Side-chain replacements in a minibinder against NusB

The target was the transcription antitermination protein NusB from Burkholderia pseudomallei.

Target sequence: MKKSARRQSRELATQGLYQWLLSNAAPGEIDAQLRGALGYDKADKTLLDTILHGVIREHATLAEAISPSLDRPIDQLSPVERAVLLIATYELTHQIETPYRVIINEAVELAKTFGGSDGYKYVNGVLDKLAVKLRPAETQARRGA

Starting binder sequence: MDKEIEKILEKMEKLIEKYEGKVNPDAISMAKGILKLLKNRAKKIPNYKEMLKQLKETYNFMEYDFKQLLEQ

Here is the predicted structure of the unmutated complex.
């Protein structure tokens, strides 16, 4: 299946957040690294920039939103899982034009691509709970339909 | 550059080489990216203890993630 520019952007955002979480490098240093990464020229650069810098800017708020749905402190998740959850939570909060099912599916695919200690099923379970809170109109319509 | 830092950076290089061609190339690209970033920071970092902690954490997560990708 051909990878969309938007999926490529989410993959690059995952890589950038992975670097940020592990190194505390400045966002501009991460931007520079990503320009040399596999698939950068095929990405939707606007979406990449929006997600990456939005997550960094709002990290504390996003982490607080995620934490009640976790079975342990967010700092004990692998950086892959943290990055994927942060991206998905940012999109659920801010990318209102993207259906919540698409956001969750993309997060699952990111976890399958990059790994993580508890894997894609854990990501799916956390986001299912979180979507009820962040997209109540959308998730309630599906349950009732 | 400190000998312990050089040693773990070399271990990361060898780890990436071990899995290159065996797991999703996006995972390899991510690993190469963090290695390059940490090498650059190792040249400039004033806090040896924090740098070594970051390197050890990165190696352990990278190794585990590669093993998980190989098994899925």
């Amino acid at each position: 299946m051909k990878k969309s520019a938007r999926r490529q952007s989410r993959e690059l955002a995952t890589q950038g957040l992975y670097q940020w979480l592990l190194s505390n490098a400045a966002p501009g240093e991460i931007d520079a690294q990503l320009r040399g990464a596999l698939g950068y020229d095929k990405a939707d650069k606007t979406l990449l920039d929006t997600i990456l810098h939005g997550v960094i800017r709002e990290h504390a708020t996003l982490a607080e939103a995620i934490s009640p749905s976790l079975d342990r402190p967010i700092d004990q998740l692998s950086p892959v899982e943290r990055a994927v959850l942060l991206i998905a939570t940012y999109e659920l909060t801010h990318q209102i034009e993207t259906p919540y099912r698409v956001i969750i599916n993309e997060a699952v695919e990111l976890a399958k691509t990059f790994g993580g200690s508890d894997g894609y099923k854990y990501v799916n379970g956390v986001l299912d709970k979180l979507a009820v809170k962040l997209r109540p109109a959308e998730t309630q319509a599906r349950r009732g339909a | 550059m400190d000998k312990e830092i050089e040693k773990i950076l070399e271990k990361m290089e060898k780890l990436i080489e071990k899995y290159e061609g065996k797991v999703n190339p996006d995972a390899i690209s991510m690993a190469k990216g963090i290695l390059k970033l940490l090498k650059n920071r190792a040249k400039k970092i004033p806090n040896y203890k924090e740098m070594l902690k970051q390197l050890k954490e990165t190696y352990n997560f990278m190794e585990y993630d590669f093993k998980q990708l190989l098994e899925q």

All structures and binding outcomes described here were computed, and none was measured.

Trial 1 made the binder replacements I34L, L37I, R41K and F61D. The variant was a weaker predicted binder than the starting design, which remained the current lead. Binder Phe61 had rested against target Ser78 and Pro79, whereas Asp61 kept only the proline, and binder Lys41 lacked the arginine's salt bridge to target Glu29. Trading an aromatic ring for a small charged group may have been costly, although no replacement was isolated.

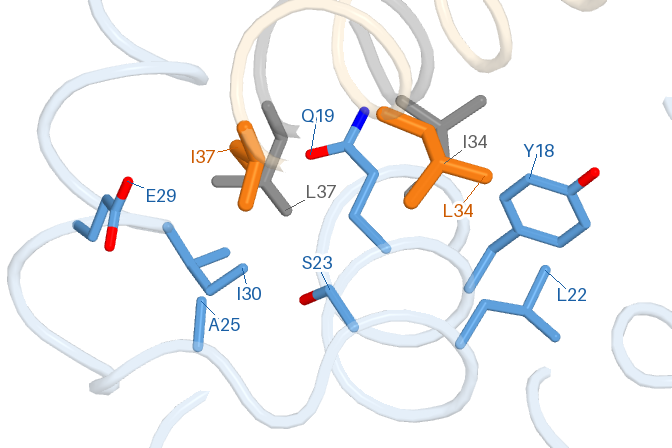
L37I and I34L near target Tyr18, Gln19 and Leu22, with old side chains gray, new ones orange and target residues blue. Throughout, dashed lines are the polar contacts of just the one model drawn; a bond that most other predictions lack is treated as absent in the text.

Trial 2 combined D26L, L37I and E71L. On this prediction, binding would be stronger, and all three were carried forward. Binder Asp26 had formed a salt bridge with target Lys3 but sat near the like-charged Glu11. Leucine instead packed against target Glu11, Leu38, Thr113 and Phe114, plausibly exchanging repulsion for nonpolar contact. Further along helix 2, binder Ile37 lay against target Gln19 and Gln33, while position 71 had no lasting contact. Binder Ser29 gained a hydrogen bond to target Gln15.

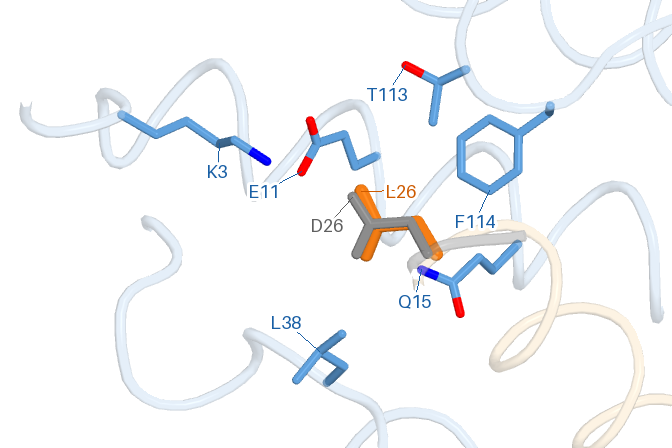
D26L among target Lys3, Glu11, Leu38, Thr113 and Phe114.

Trial 3 made F61W alone, in binder helix 3. Predicted recognition of the target was slightly improved over the current lead, and the replacement was kept. Tryptophan preserved the contacts with target Ser78 and Pro79 and added Leu77, suggesting that the broader ring covered this patch more fully.

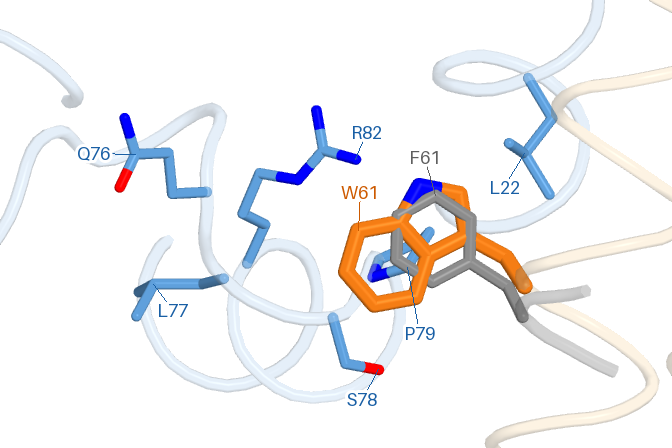
F61W beside target Leu77, Ser78 and Pro79.

Trial 4 introduced P25W, L26V and I37R. The variant was a far weaker predicted binder than the current lead and was dropped. It altered both Leu26 and Ile37, packing residues of binder helix 2, but the complex could not be modelled reliably, so contacts could not explain the loss.

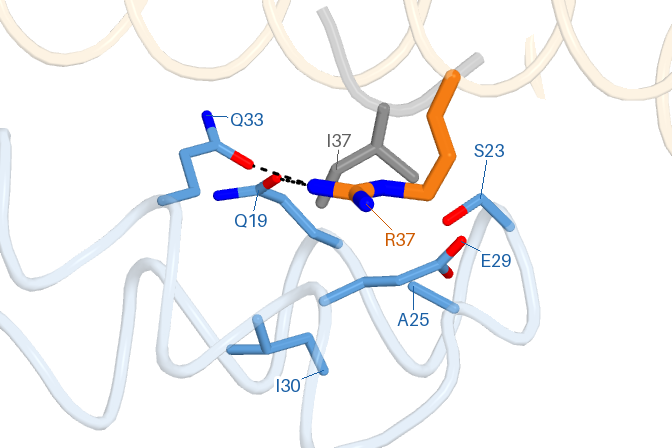
I37R with target Gln19, Glu29 and Gln33.

Trial 5 paired A27W with W61V. Binding was predicted to be much weaker, and neither was kept. Binder Trp27 reached target Tyr18, Val80 and Phe114 where alanine had made little contact, but neighboring binder Leu26 lost target Glu11 and Thr113. Binder Val61 gave up target Leu77 and Ser78. Crowding at one site and lost coverage at the other may both have contributed.

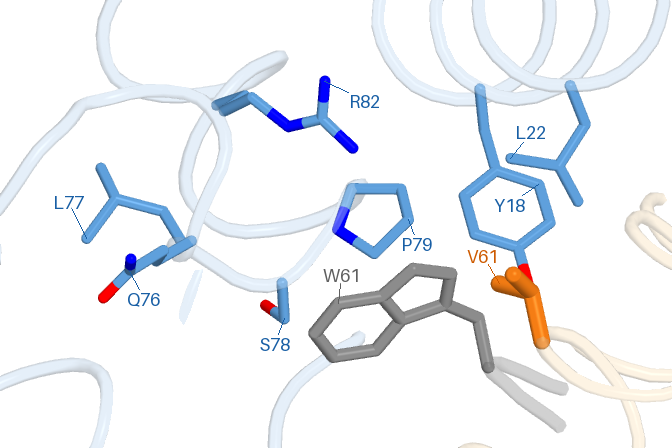
W61V with target Leu22, Leu77, Ser78 and Pro79.

Trial 6 made I34Y, I37N and R41A in helix 2. Modelled recognition was far poorer than in the current lead, which stayed. Binder Tyr34 added target Ser23 to its contacts and binder Asn37 hydrogen-bonded to target Gln19, but alanine lost the arginine's hold on target Ser23 and Ala25. The new polar bond may have been a poor substitute for isoleucine's packing.

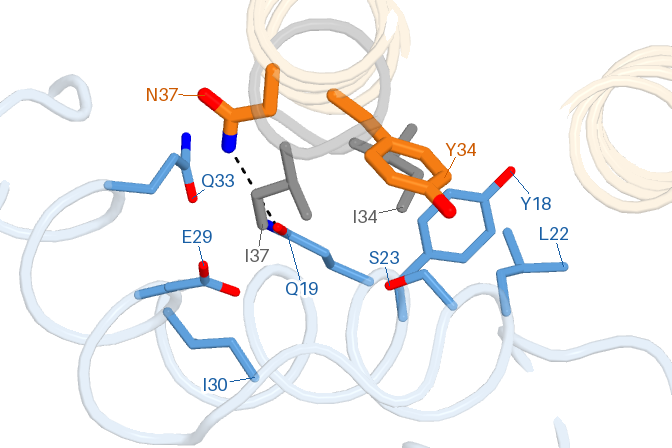
I34Y and I37N near target Tyr18, Gln19, Ser23 and Gln33.

Trial 7 brought K44R, Q68E and L69A. The variant was predicted to bind about as well as the current lead and was not adopted. Binder Arg44 gained a salt bridge to target Glu29, and binder Glu68 hydrogen-bonded to the target loop at Gly116 and Ser117. Shortening binder Leu69 gave up its packing against target Phe114 and Gly115, perhaps offsetting those additions.

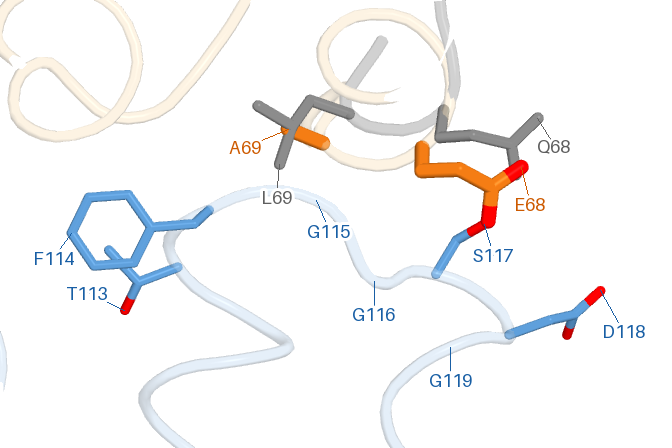
Q68E and L69A along target Phe114 to Ser117.

Trial 8 combined I37F, E50Y, D65N and Q68K. On this prediction, binding would be much weaker, so the set was discarded. Binder Phe37 left target Gln33 for Ser23, Ala25 and Glu29, and binder Asn65 bonded to the backbone of target Phe114 in place of Ser78. A new salt bridge from binder Lys68 to target Asp118 apparently could not make up for the rearrangement.

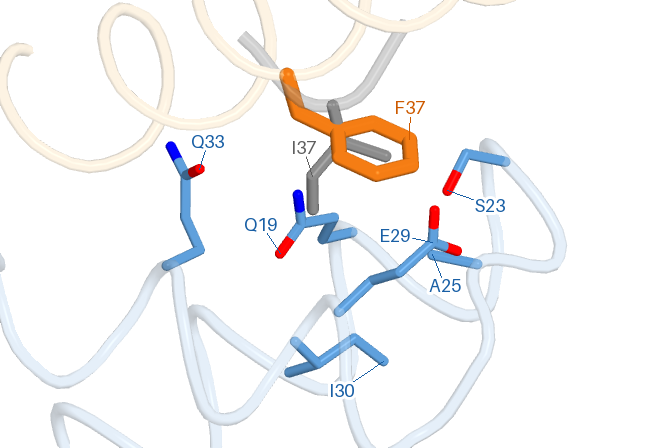
I37F among target Gln19, Ser23, Ala25 and Glu29.

Trial 9 made N24D, R41K, K44R and L69A. Predicted recognition improved slightly, and this variant became the current lead. Binder Asp24, in a loop, settled against target Thr113, which asparagine had only grazed. Binder Lys41 retained the hydrogen bond to the target Ser23 backbone, and binder Arg44 again paired with target Glu29. Since K44R and L69A had also appeared in the neutral trial 7, the gain may have come from N24D or R41K.

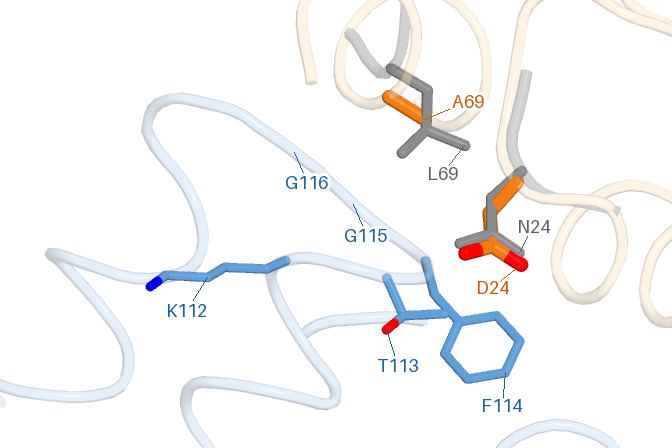
L69A and N24D near target Thr113, Phe114 and Gly115.

Trial 10 introduced S29T, I37Y, Q68P and A69Y. The result was a far weaker predicted binder and was set aside. Binder Thr29 lost serine's hydrogen bond to target Gln15, and binder Tyr37, like phenylalanine earlier, moved from target Gln33 toward Glu29. Binder Pro68 lost the backbone hydrogen bond with target Ser117 and, having no amide hydrogen, may also have disturbed helix 3.

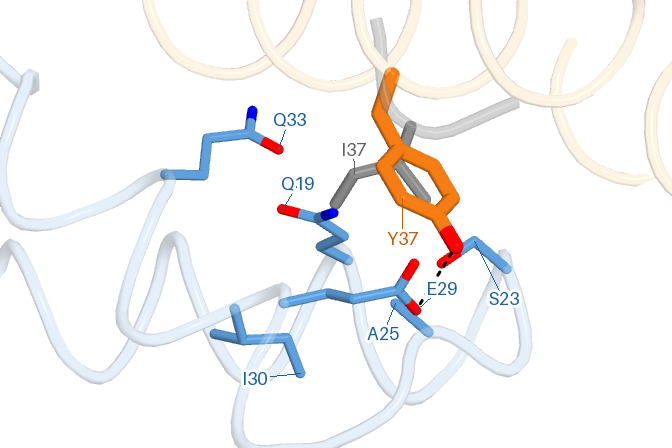
I37Y with target Gln19, Glu29 and Gln33.

Trial 11 combined D24Q, A27T, Q54M and T58M. Binding was expected to be much weaker, and the current lead stood. Binder Gln54 had hydrogen-bonded to the backbone of target Leu22 and Ser23, which a methionine side chain could not reproduce. Binder Met58 lay against those same residues, apparently without compensating, while contacts at binder positions 24 and 27 hardly changed.

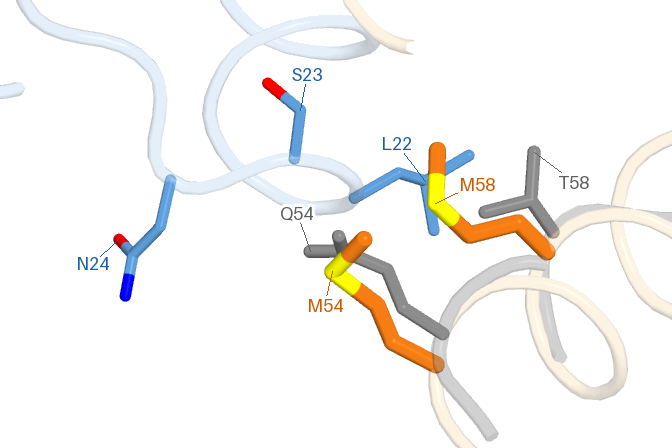
Q54M and T58M beside target Leu22, Ser23 and Asn24.

Trial 12 tested I34L alone. Computed recognition was about equal to that of the current lead, so isoleucine stayed. Both side chains touched target Gln19 and Leu22, with leucine exchanging Ser23 for Tyr18. The site seemed to accept either of these similarly sized aliphatic groups.

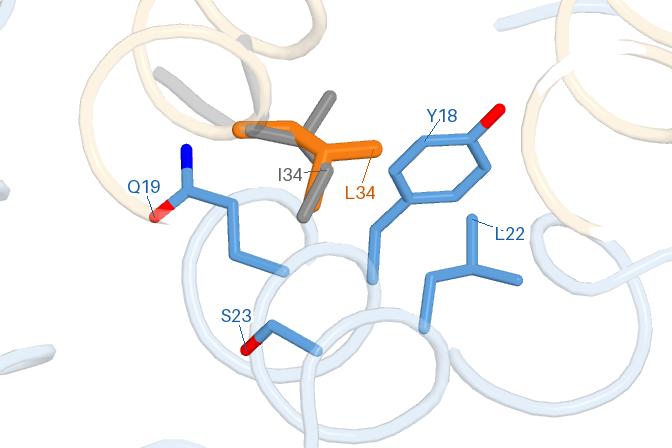
I34L among target Tyr18, Gln19, Leu22 and Ser23.

Trial 13 made I34S, K36L and D65V. The variant was a weaker predicted binder and was not kept. Small, polar serine lost most of the packing at binder position 34, and valine could not make the hydrogen bonds from binder Asp65 to target Tyr18 and Ser78. Either loss could explain the decline. Binder position 36 only brushed target Gln33 before and after.

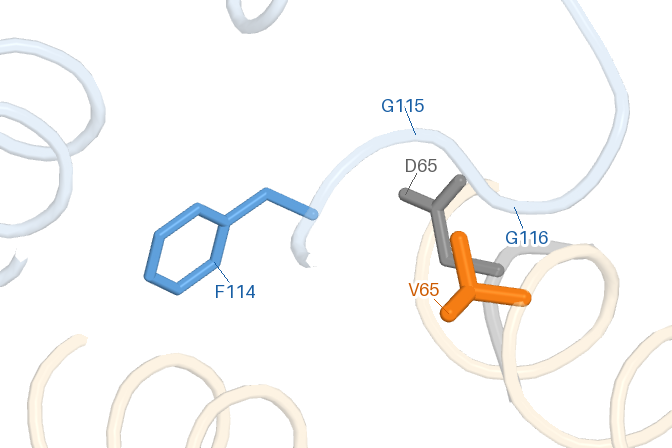
D65V near target Phe114, Gly115 and Gly116, with the old binder superimposed on the new pose.

Trial 14 paired Y48V with Q68E. On this prediction, binding would be slightly stronger, and both were carried forward. Binder position 48 had no persistent target contact in either form, while binder Glu68 stayed against target Gly115 but lacked the backbone bond with Ser117. The contacts did not explain the gain.

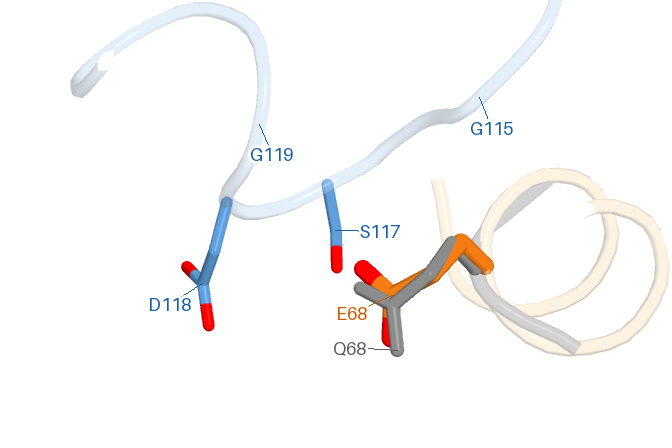
Q68E beside target Gly115, Ser117 and Asp118.

Trial 15 brought I37H, W61Y and E68H. Predicted recognition was far poorer than in the current lead, which was retained. Binder Tyr61 kept target Leu22 and Pro79 but lost the stretch from Gln76 to Ser78 that tryptophan had covered, and binder His37 left target Gln33. These losses probably outweighed the new contact between binder His68 and target Ser117.

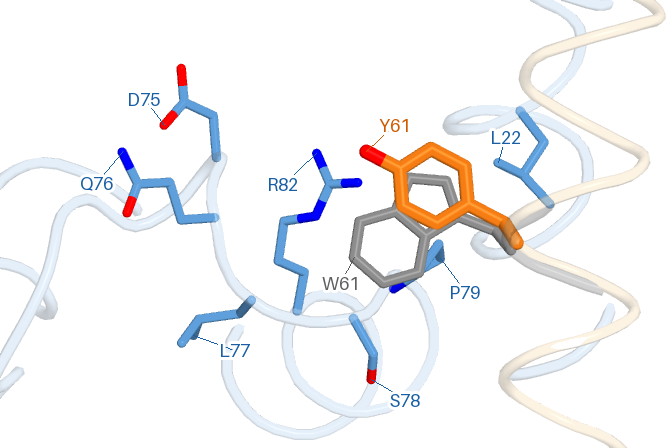
W61Y with target Leu22 and Gln76 to Pro79.

Trial 16 combined L26I, M30K and A69N. The variant was a much weaker predicted binder and was dropped. No dependable binding arrangement emerged, so the new contacts were unknown. Binder Met30 had nestled against target Gln15, Tyr18 and Phe114, and a charge in that largely aromatic setting was one possible cause.

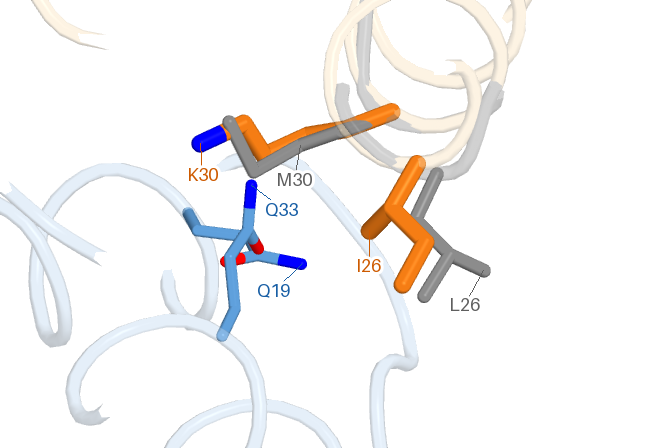
M30K and L26I with target Gln19 and Gln33, the old binder overlaid on the new pose.

Trial 17 made R44K alone. The prediction left binding essentially no different, and arginine stayed. Lysine lost the salt bridge to target Glu29, which suggested that this pairing contributed little.

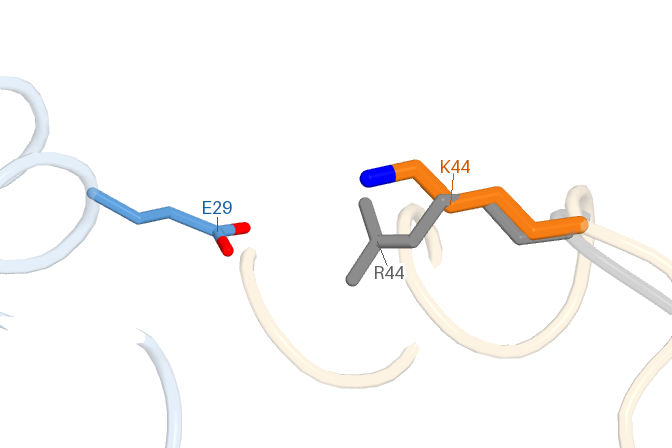
R44K with target Glu29.

Trial 18 introduced M12I, I34L and K36R. Modelled recognition was slightly improved over the current lead, and all three were kept. Binder Arg36 hydrogen-bonded to target Gln33, where lysine had made no stable contact. Binder Leu34 again reached target Tyr18, and binder Ile12, in helix 1, did not engage the target. Since I34L alone had been neutral, the new hydrogen bond was a plausible but unproven source of the gain.

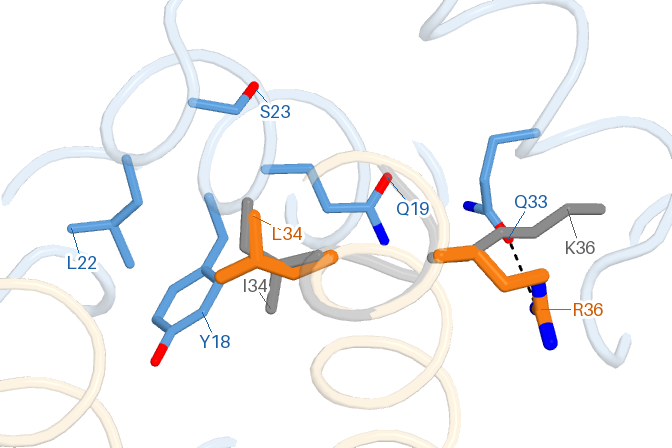
I34L and K36R near target Tyr18, Leu22 and Gln33.

The trial 18 variant was the best design overall, with a confidently modelled interface and far better predicted binding than the start. It carried M12I, N24D, D26L, I34L, K36R, L37I, R41K, K44R, Y48V, F61W, Q68E, L69A and E71L.

Final binder sequence: MDKEIEKILEKIEKLIEKYEGKVDPLAISMAKGLLRILKNKAKRIPNVKEMLKQLKETYNWMEYDFKEALLQ

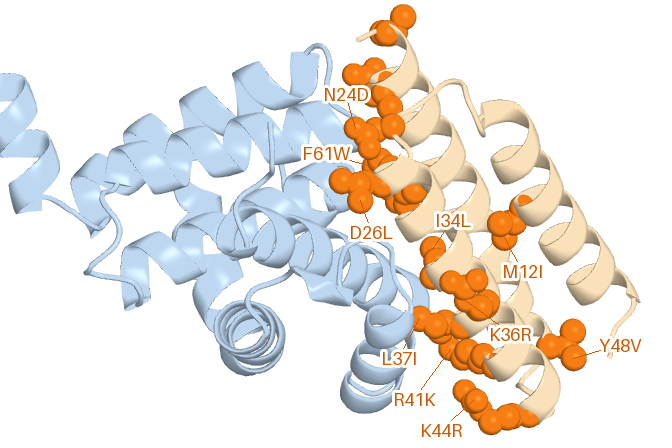
The final complex, with the target pale blue, the binder pale orange and side chains that differ from the start as orange spheres.

Overall, the predictions favored a nonpolar face on binder helix 2: leucine at 26 beside target Glu11 and Phe114, methionine at 30 against target Tyr18 and Phe114, leucine or isoleucine at 34 against target Leu22, and isoleucine at 37 against target Gln19 and Gln33. On helix 3 they favored tryptophan at 61, spread over target Leu77 to Pro79, the only improvement isolated by a single replacement. Around this packing, the favored designs kept hydrogen bonds from binder Ser29, Gln54 and Asp65 to target Gln15, the Leu22 backbone and Ser78, respectively. The salt bridge from binder position 44 appeared dispensable.

The predictions disfavored variants with aromatic or polar residues at binder position 37, small residues or tyrosine at 61, serine or tyrosine at 34, lysine at 30, or valine or isoleucine at 26, as well as those that replaced Ser29, Gln54 or Asp65. Each of these came with other replacements, so its individual cost remained uncertain.